Client: What part of the target does the binder cover?

Consultant: A patch of helices, loops and strand on a YCII-related domain-containing protein from Hyphomicrobiales. All structures and binding outcomes here are computed, not measured.

Client: The target sequence is: MPFFAAIFEDDLAAAERVRAVAEDAHVAWLEKHRDRVLVAGALRAADGGPATGGLWLIEAESADEARRICTEDPFFTHGLRTSFRLESWSKGFPKGPVTL

My starting minibinder is: SLEELKEFAKEVTEAAGDKSLADNAQKLIELAEAAEGEEKKYAIGALAAYARNLIKNMPFSEEQRETLKNKYEKVKKALQ

Modelled complex:
Amino acid sequence: MPFFAAIFEDDLAAAERVRAVAEDAHVAWLEKHRDRVLVAGALRAADGGPATGGLWLIEAESADEARRICTEDPFFTHGLRTSFRLESWSKGFPKGPVTL
Amino acid sequence: SLEELKEFAKEVTEAAGDKSLADNAQKLIELAEAAEGEEKKYAIGALAAYARNLIKNMPFSEEQRETLKNKYEKVKKALQ
């Protein structure tokens, strides 16, 4: 099954309010969809600061399915995620499993 | 108005042609209709942002996207 990388951009002005309302729903949604969203992490400026977006690794049958998965995230439906870039992805190295 | 926003959100999700998007819009509509006070303002804002963000992120033609953006601006003004 193909893999995809999704990079989200967040609305920083909305972040405090949306996280207060939807963080639990976001985490619960990720737990329910662990078979599709294999890794989800927050992005920040390299020098630190608040989360500005997210990086996901997704397993889906198509780009259309991966895009749909991205838009079902409570952070997207509540307006935190303003946009995302979706790319087909494959692990080139290492060949074995990776732990983060 | 909320009615105009509801109709617009349905239009956007219909144009995107994906039932999952329409289902998500309906959930936000139900939240906006059931909520009161600050919670209602939040839900209306989320529904508006969802529609706007779909216009930006879904693979609409340039012509479709421009039409939807113009309608969004009118609906946004009506909410204020």

Binder L28, in helix 2, has no assignable contacts because the starting design lacks a reliable pose. Does L28→Y compromise binding?

Consultant: Yes, it is predicted to. There is still no trustworthy pose to explain why, and the starting design remains the reference.

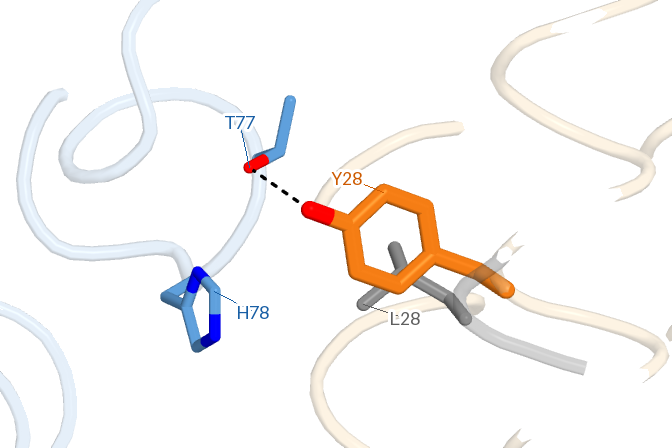
L28→Y near target T77 and H78, with the old side chain gray, the new one orange and target residues blue. In every panel, a dashed line is a polar contact in that particular model; the text follows the consensus of the predictions, so the two can differ.

Client: Would ordering L21→N in helix 2, with K56→N and N57→S in helix 3, give me a better binder? Their contacts are likewise unknown.

Consultant: Yes, a better predicted binder, and our new reference. A pose emerges: N21 hydrogen-bonds to target T71, while N56 and S57 bond to the backbone of target T82 and F84 and rest against S83 and F84, respectively. Short polar side chains probably suit this exposed strand, though no single mutation can take the credit.

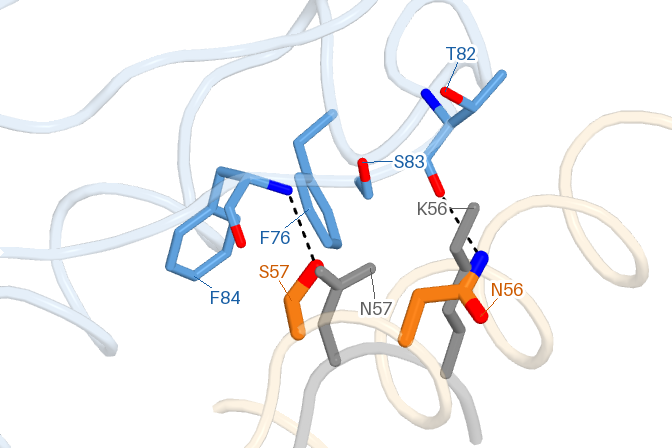
N57→S and K56→N beside target F76, T82, S83 and F84.

Client: S20, in helix 2, rests against target R68. How does S20→K affect the bound state?

Consultant: It is greatly destabilised in the prediction, with no dependable pose left. A long, positive lysine may crowd and repel R68. We keep serine.

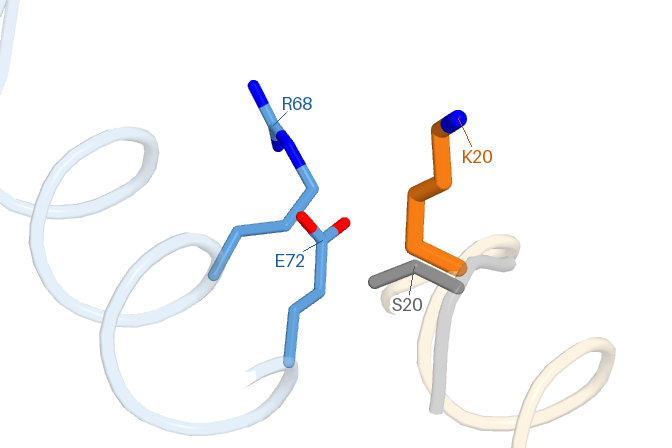
S20→K beside target R68 and E72.

Client: L28 grazes target T77, while A46 and A49 in helix 3 lie against H78 and G79. Does combining L28→A, A46→S and A49→G compromise binding?

Consultant: No, it roughly matches the reference in predicted binding, so we don't adopt it. S46 adds a hydrogen bond to the H78 backbone, but A28 has no lasting contact and G49 only brushes G79 and R81. With contacts also shifting elsewhere, gains and losses may cancel.

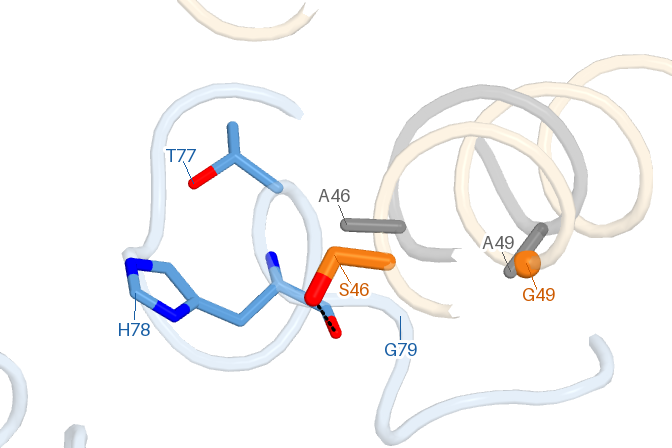
A46→S and A49→G beside target T77, H78 and G79.

Client: Loop residue D18 forms a salt bridge with target R68, A49 touches G79, and S57 bonds to the F84 backbone. Would ordering D18→N, A49→S and S57→D improve on the reference?

Consultant: No, expect a far worse binder, without a reliable pose. Aspartate may sit poorly near backbone carbonyls, and N18 cannot form a salt bridge, but this mutant doesn't separate the causes.

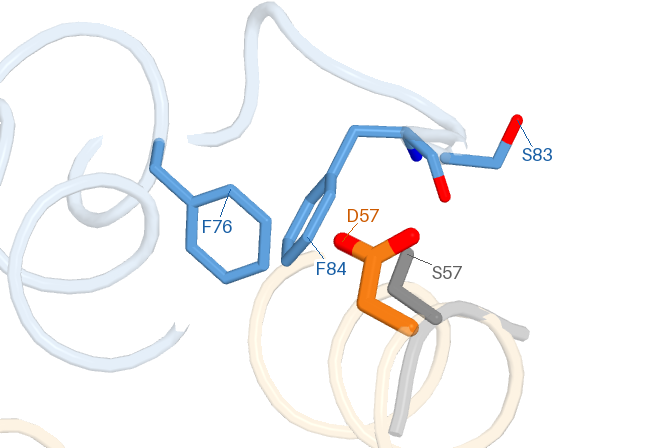
S57→D laid onto the reference pose, beside target F76, S83 and F84.

Client: L54, in helix 3, packs against target F76. What does L54→F do to the bound state?

Consultant: It is essentially unaltered in the model. F54 leans on T71 instead, while binder N53 gains contact with R81 and A49 loses G79. The ring seems to trade one contact for another, and leucine stays.

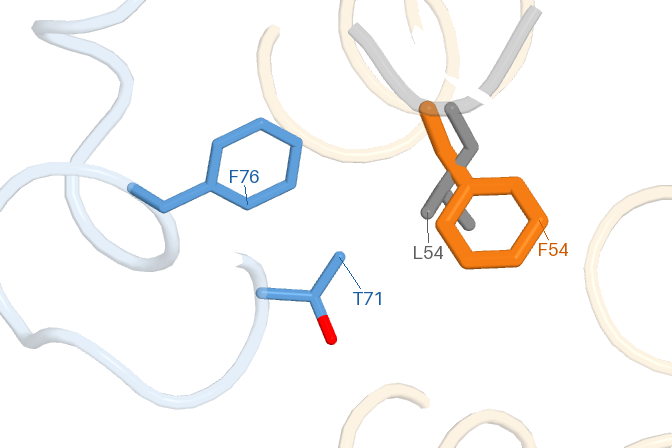
L54→F beside target T71 and F76.

Client: E38 in helix 3 skims target R17, S57 bonds to F84, and loop residue P59 lies against R67. Do E38→Q, S57→K and P59→E together compromise binding?

Consultant: Yes, severely, by prediction, and no convincing pose remains. Lysine may be too long for the strand site, or losing proline may loosen the loop. We can't tell which mutation is responsible.

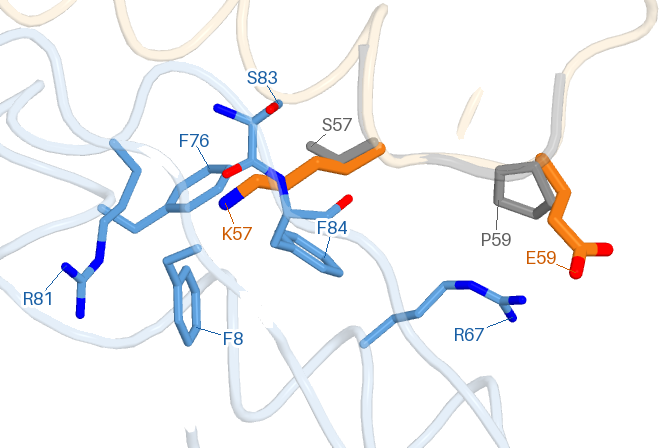
S57→K and P59→E laid onto the reference pose, near target F8, R67, F76, R81, S83 and F84.

Client: L31, in helix 2, has no persistent target contact. Would ordering L31→E give me a better binder?

Consultant: Yes, a better one in the predictions, so it becomes the reference. E31 also stays clear of the target. Binder N53 gains contact with R81 and A49 eases away from G79, but L54→F showed those shifts without benefit, so the contacts don't explain the gain.

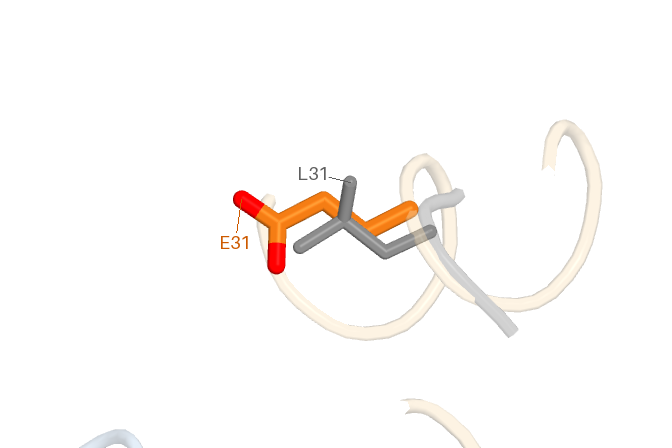
L31→E, with no target residue close enough to draw.

Client: Back to L54, against target F76. How would you characterise the impact of L54→I?

Consultant: The modelled bound state is destabilised. I54 touches both T71 and F76, but N53 loses R81 and A49 returns to G79. Since phenylalanine is tolerated, the trouble may be isoleucine's branching next to the backbone rather than bulk. Leucine stays.

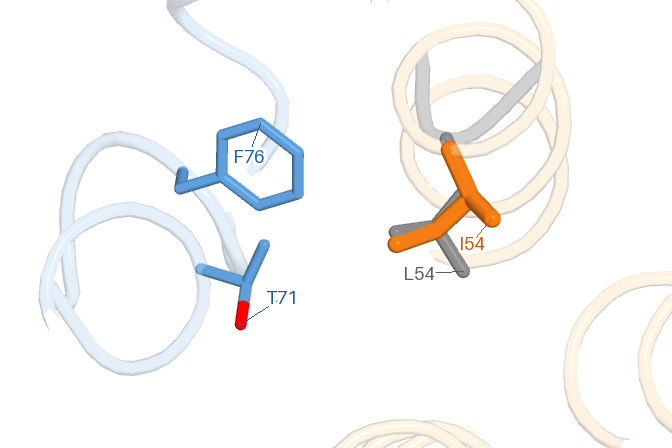
L54→I beside target T71 and F76.

Client: M58, in the loop after helix 3, lies against target R67. Does M58→D compromise binding?

Consultant: Yes, predicted binding weakens. D58 makes no steady contact, despite the nearby arginine, and binder L54 and N56 lose their packing against F76 and S83. Methionine probably supplies nonpolar reach that aspartate lacks.

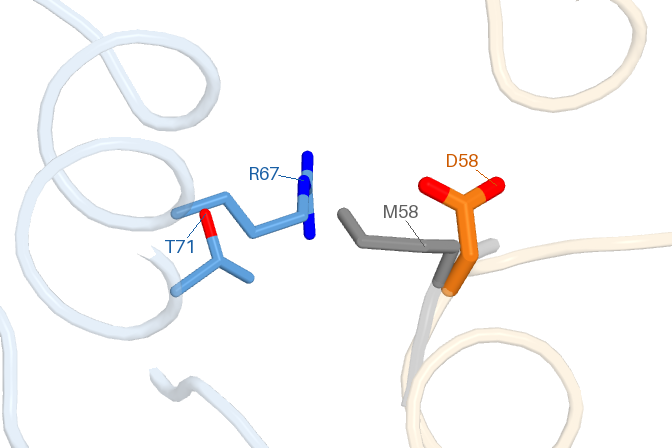
M58→D near target R67 and T71.

Client: A49 now only brushes target G79. Would ordering A49→T give me a better binder?

Consultant: No, a much worse one is predicted, and the pose becomes uncertain. Helix 3 probably passes too close to the target's loop for a branched side chain. That fits the tolerated mutant containing glycine and the poor one containing serine, although both carry other mutations.

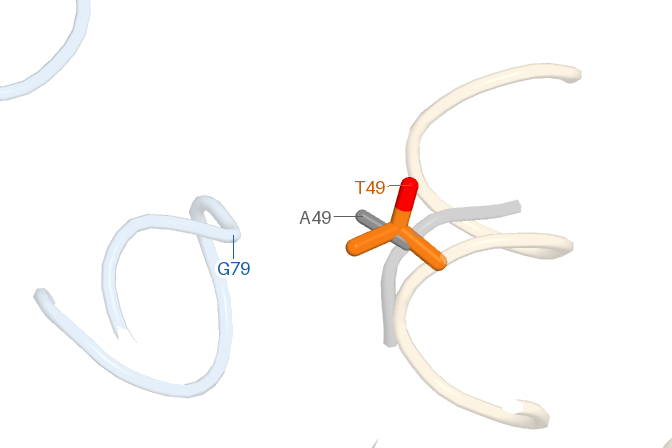
A49→T beside target G79.

Client: Consider M58 again, against target R67. What does M58→R do to the bound state?

Consultant: It is strongly destabilised in the model. R58 forms a salt bridge with D64 but brings its positive charge near R68. Binder S20 gains a hydrogen bond to E72, while N24 loses one to the T71 backbone. Both charges fare poorly at 58, suggesting that methionine's nonpolar packing matters.

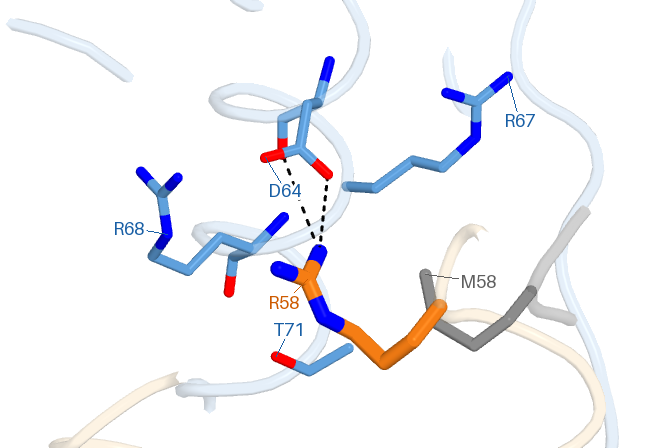
M58→R among target D64, R67, R68 and T71.

Client: D18 rests against target R68 and forms a salt bridge with it. Does D18→L compromise binding?

Consultant: No, it's a large predicted improvement and our new reference. L18 spreads across D64, R67 and R68, although the salt bridge and binder N24's bond to T71 are gone. Arginines have long hydrocarbon stems, and covering them may be worth more than a solvent-exposed charge pair.

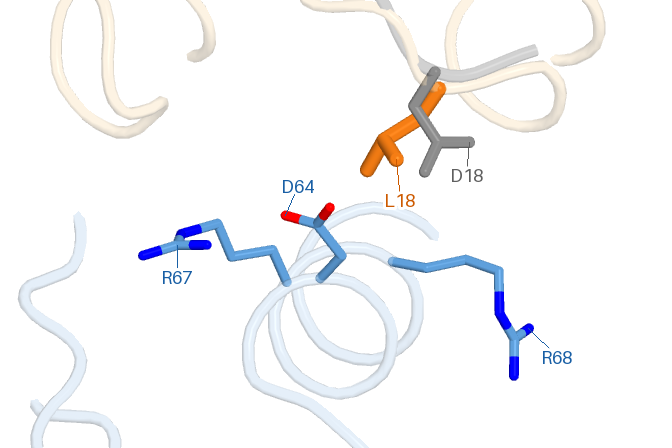
D18→L beside target D64, R67 and R68.

Client: E14, in helix 1, makes no lasting target contact. Would ordering E14→K give me a better binder?

Consultant: No, an equivalent one by prediction. K14 doesn't engage the target either, which probably explains why reversing the charge matters so little. The reference stands.

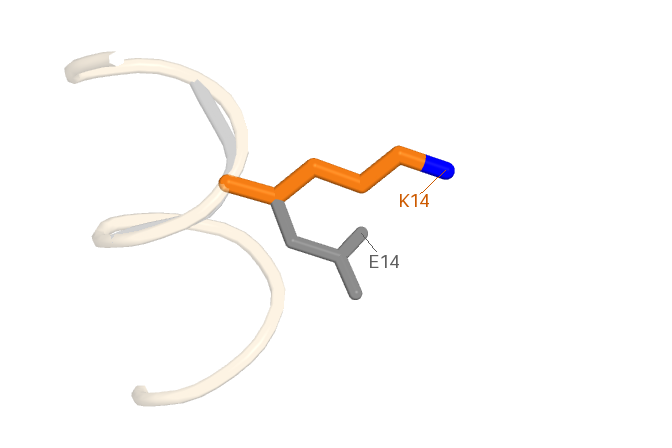
E14→K, with no target residue close enough to draw.

Client: S57 sits against target F84 and hydrogen-bonds to its backbone. How does S57→I affect the bound state?

Consultant: It is destabilised in the calculation. I57 touches R67, F76, S83 and F84, but has no hydroxyl for that bond. Binder N56 also loses its bond to T82, and S20 and N53 lose packing. Extra bulk apparently disturbs the fit along the strand, so serine stays.

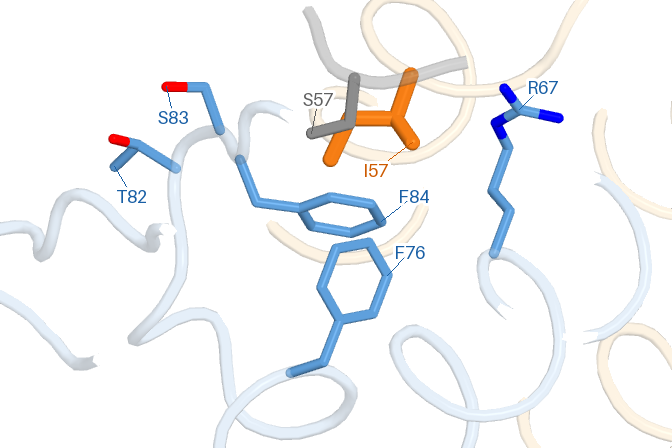
S57→I among target R67, F76, T82, S83 and F84.

Client: Y42, in helix 3, lies against target R17 and V21 and hydrogen-bonds to H78. Does Y42→L compromise binding?

Consultant: Yes, the predictions say so. L42 merely grazes R17, and binder A46, N53 and L54 lose contact with H78, R81 and T71, respectively. Tyrosine's reach and hydroxyl probably anchor this end of the helix, so we keep it.

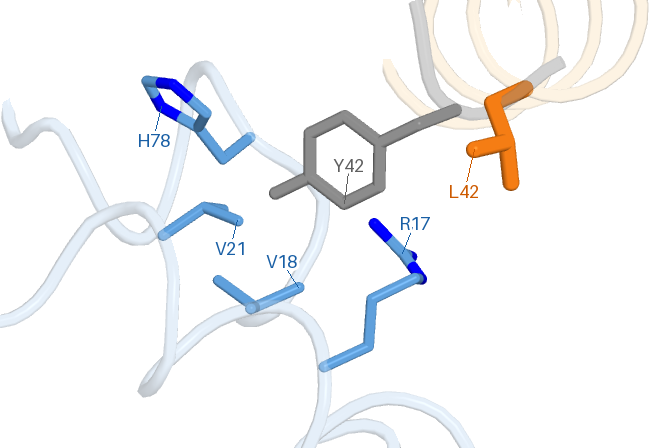
Y42→L near target R17, V18, V21 and H78.

Client: A43, in helix 3, has no consistent target contact. Would ordering A43→L give me a better binder?

Consultant: Yes, a better predicted binder, which becomes the reference. L43 doesn't engage the target either, but binder N53 gains a hydrogen bond to the G79 backbone. Leucine may adjust the binder's own packing, though the contacts don't establish that.

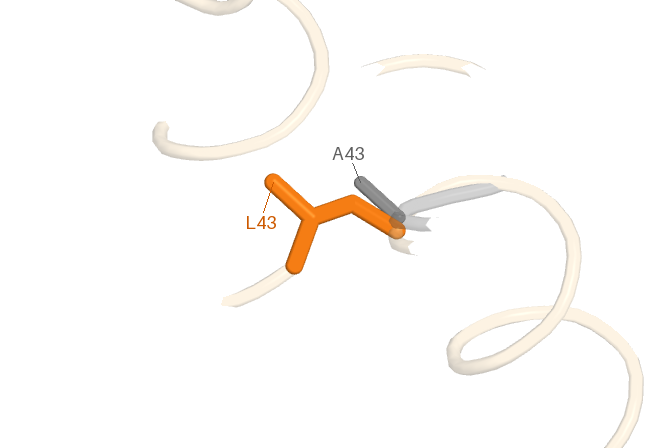
A43→L, with no target residue close enough to draw.

Client: Which design comes out best overall?

Consultant: That one, carrying D18→L, L21→N, L31→E, A43→L, K56→N and N57→S. Its predicted binding is far better than the starting design's, and its interface is modelled confidently.

Its sequence is: SLEELKEFAKEVTEAAGLKSNADNAQKLIEEAEAAEGEEKKYLIGALAAYARNLINSMPFSEEQRETLKNKYEKVKKALQ

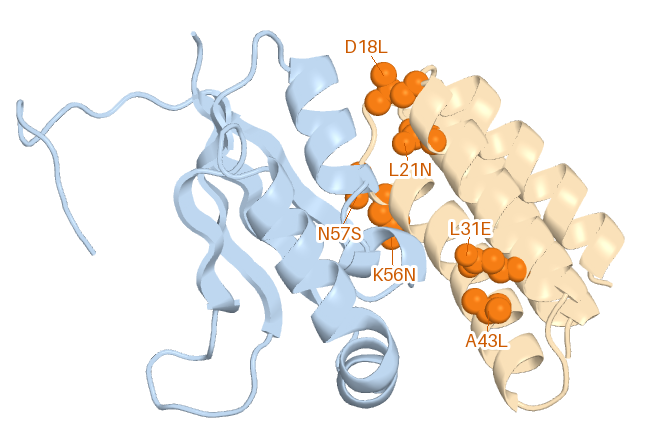
The final complex, with the target pale blue, the binder pale orange and side chains that differ from the start as orange spheres.

Client: So what does this target want from a binder?

Consultant: The predictions favor nonpolar cover over its arginines, with binder L18 on R67 and R68, and M58 and P59 on R67. Along its loop and strand they favor compact hydrogen-bonding side chains: N53 to the backbone of G79 and R81, N56 to T82, and S57 to F84.

Binder Y42 supplies a ring and hydroxyl against target R17, V18, V21 and H78. Y50 covers F76 and T77, and leucine at 54 covers T71 and F76. Polar links complete the interface, from binder S20 to E72, N21 to T71 and R52 to D11, though some of these residues are never varied alone.

The predictions favor keeping 49 and 57 small, and avoiding lysine at 20, leucine at 42, isoleucine at 54 and either charge at 58. They also favor E31 and L43, so positions that don't touch the target deserve attention too.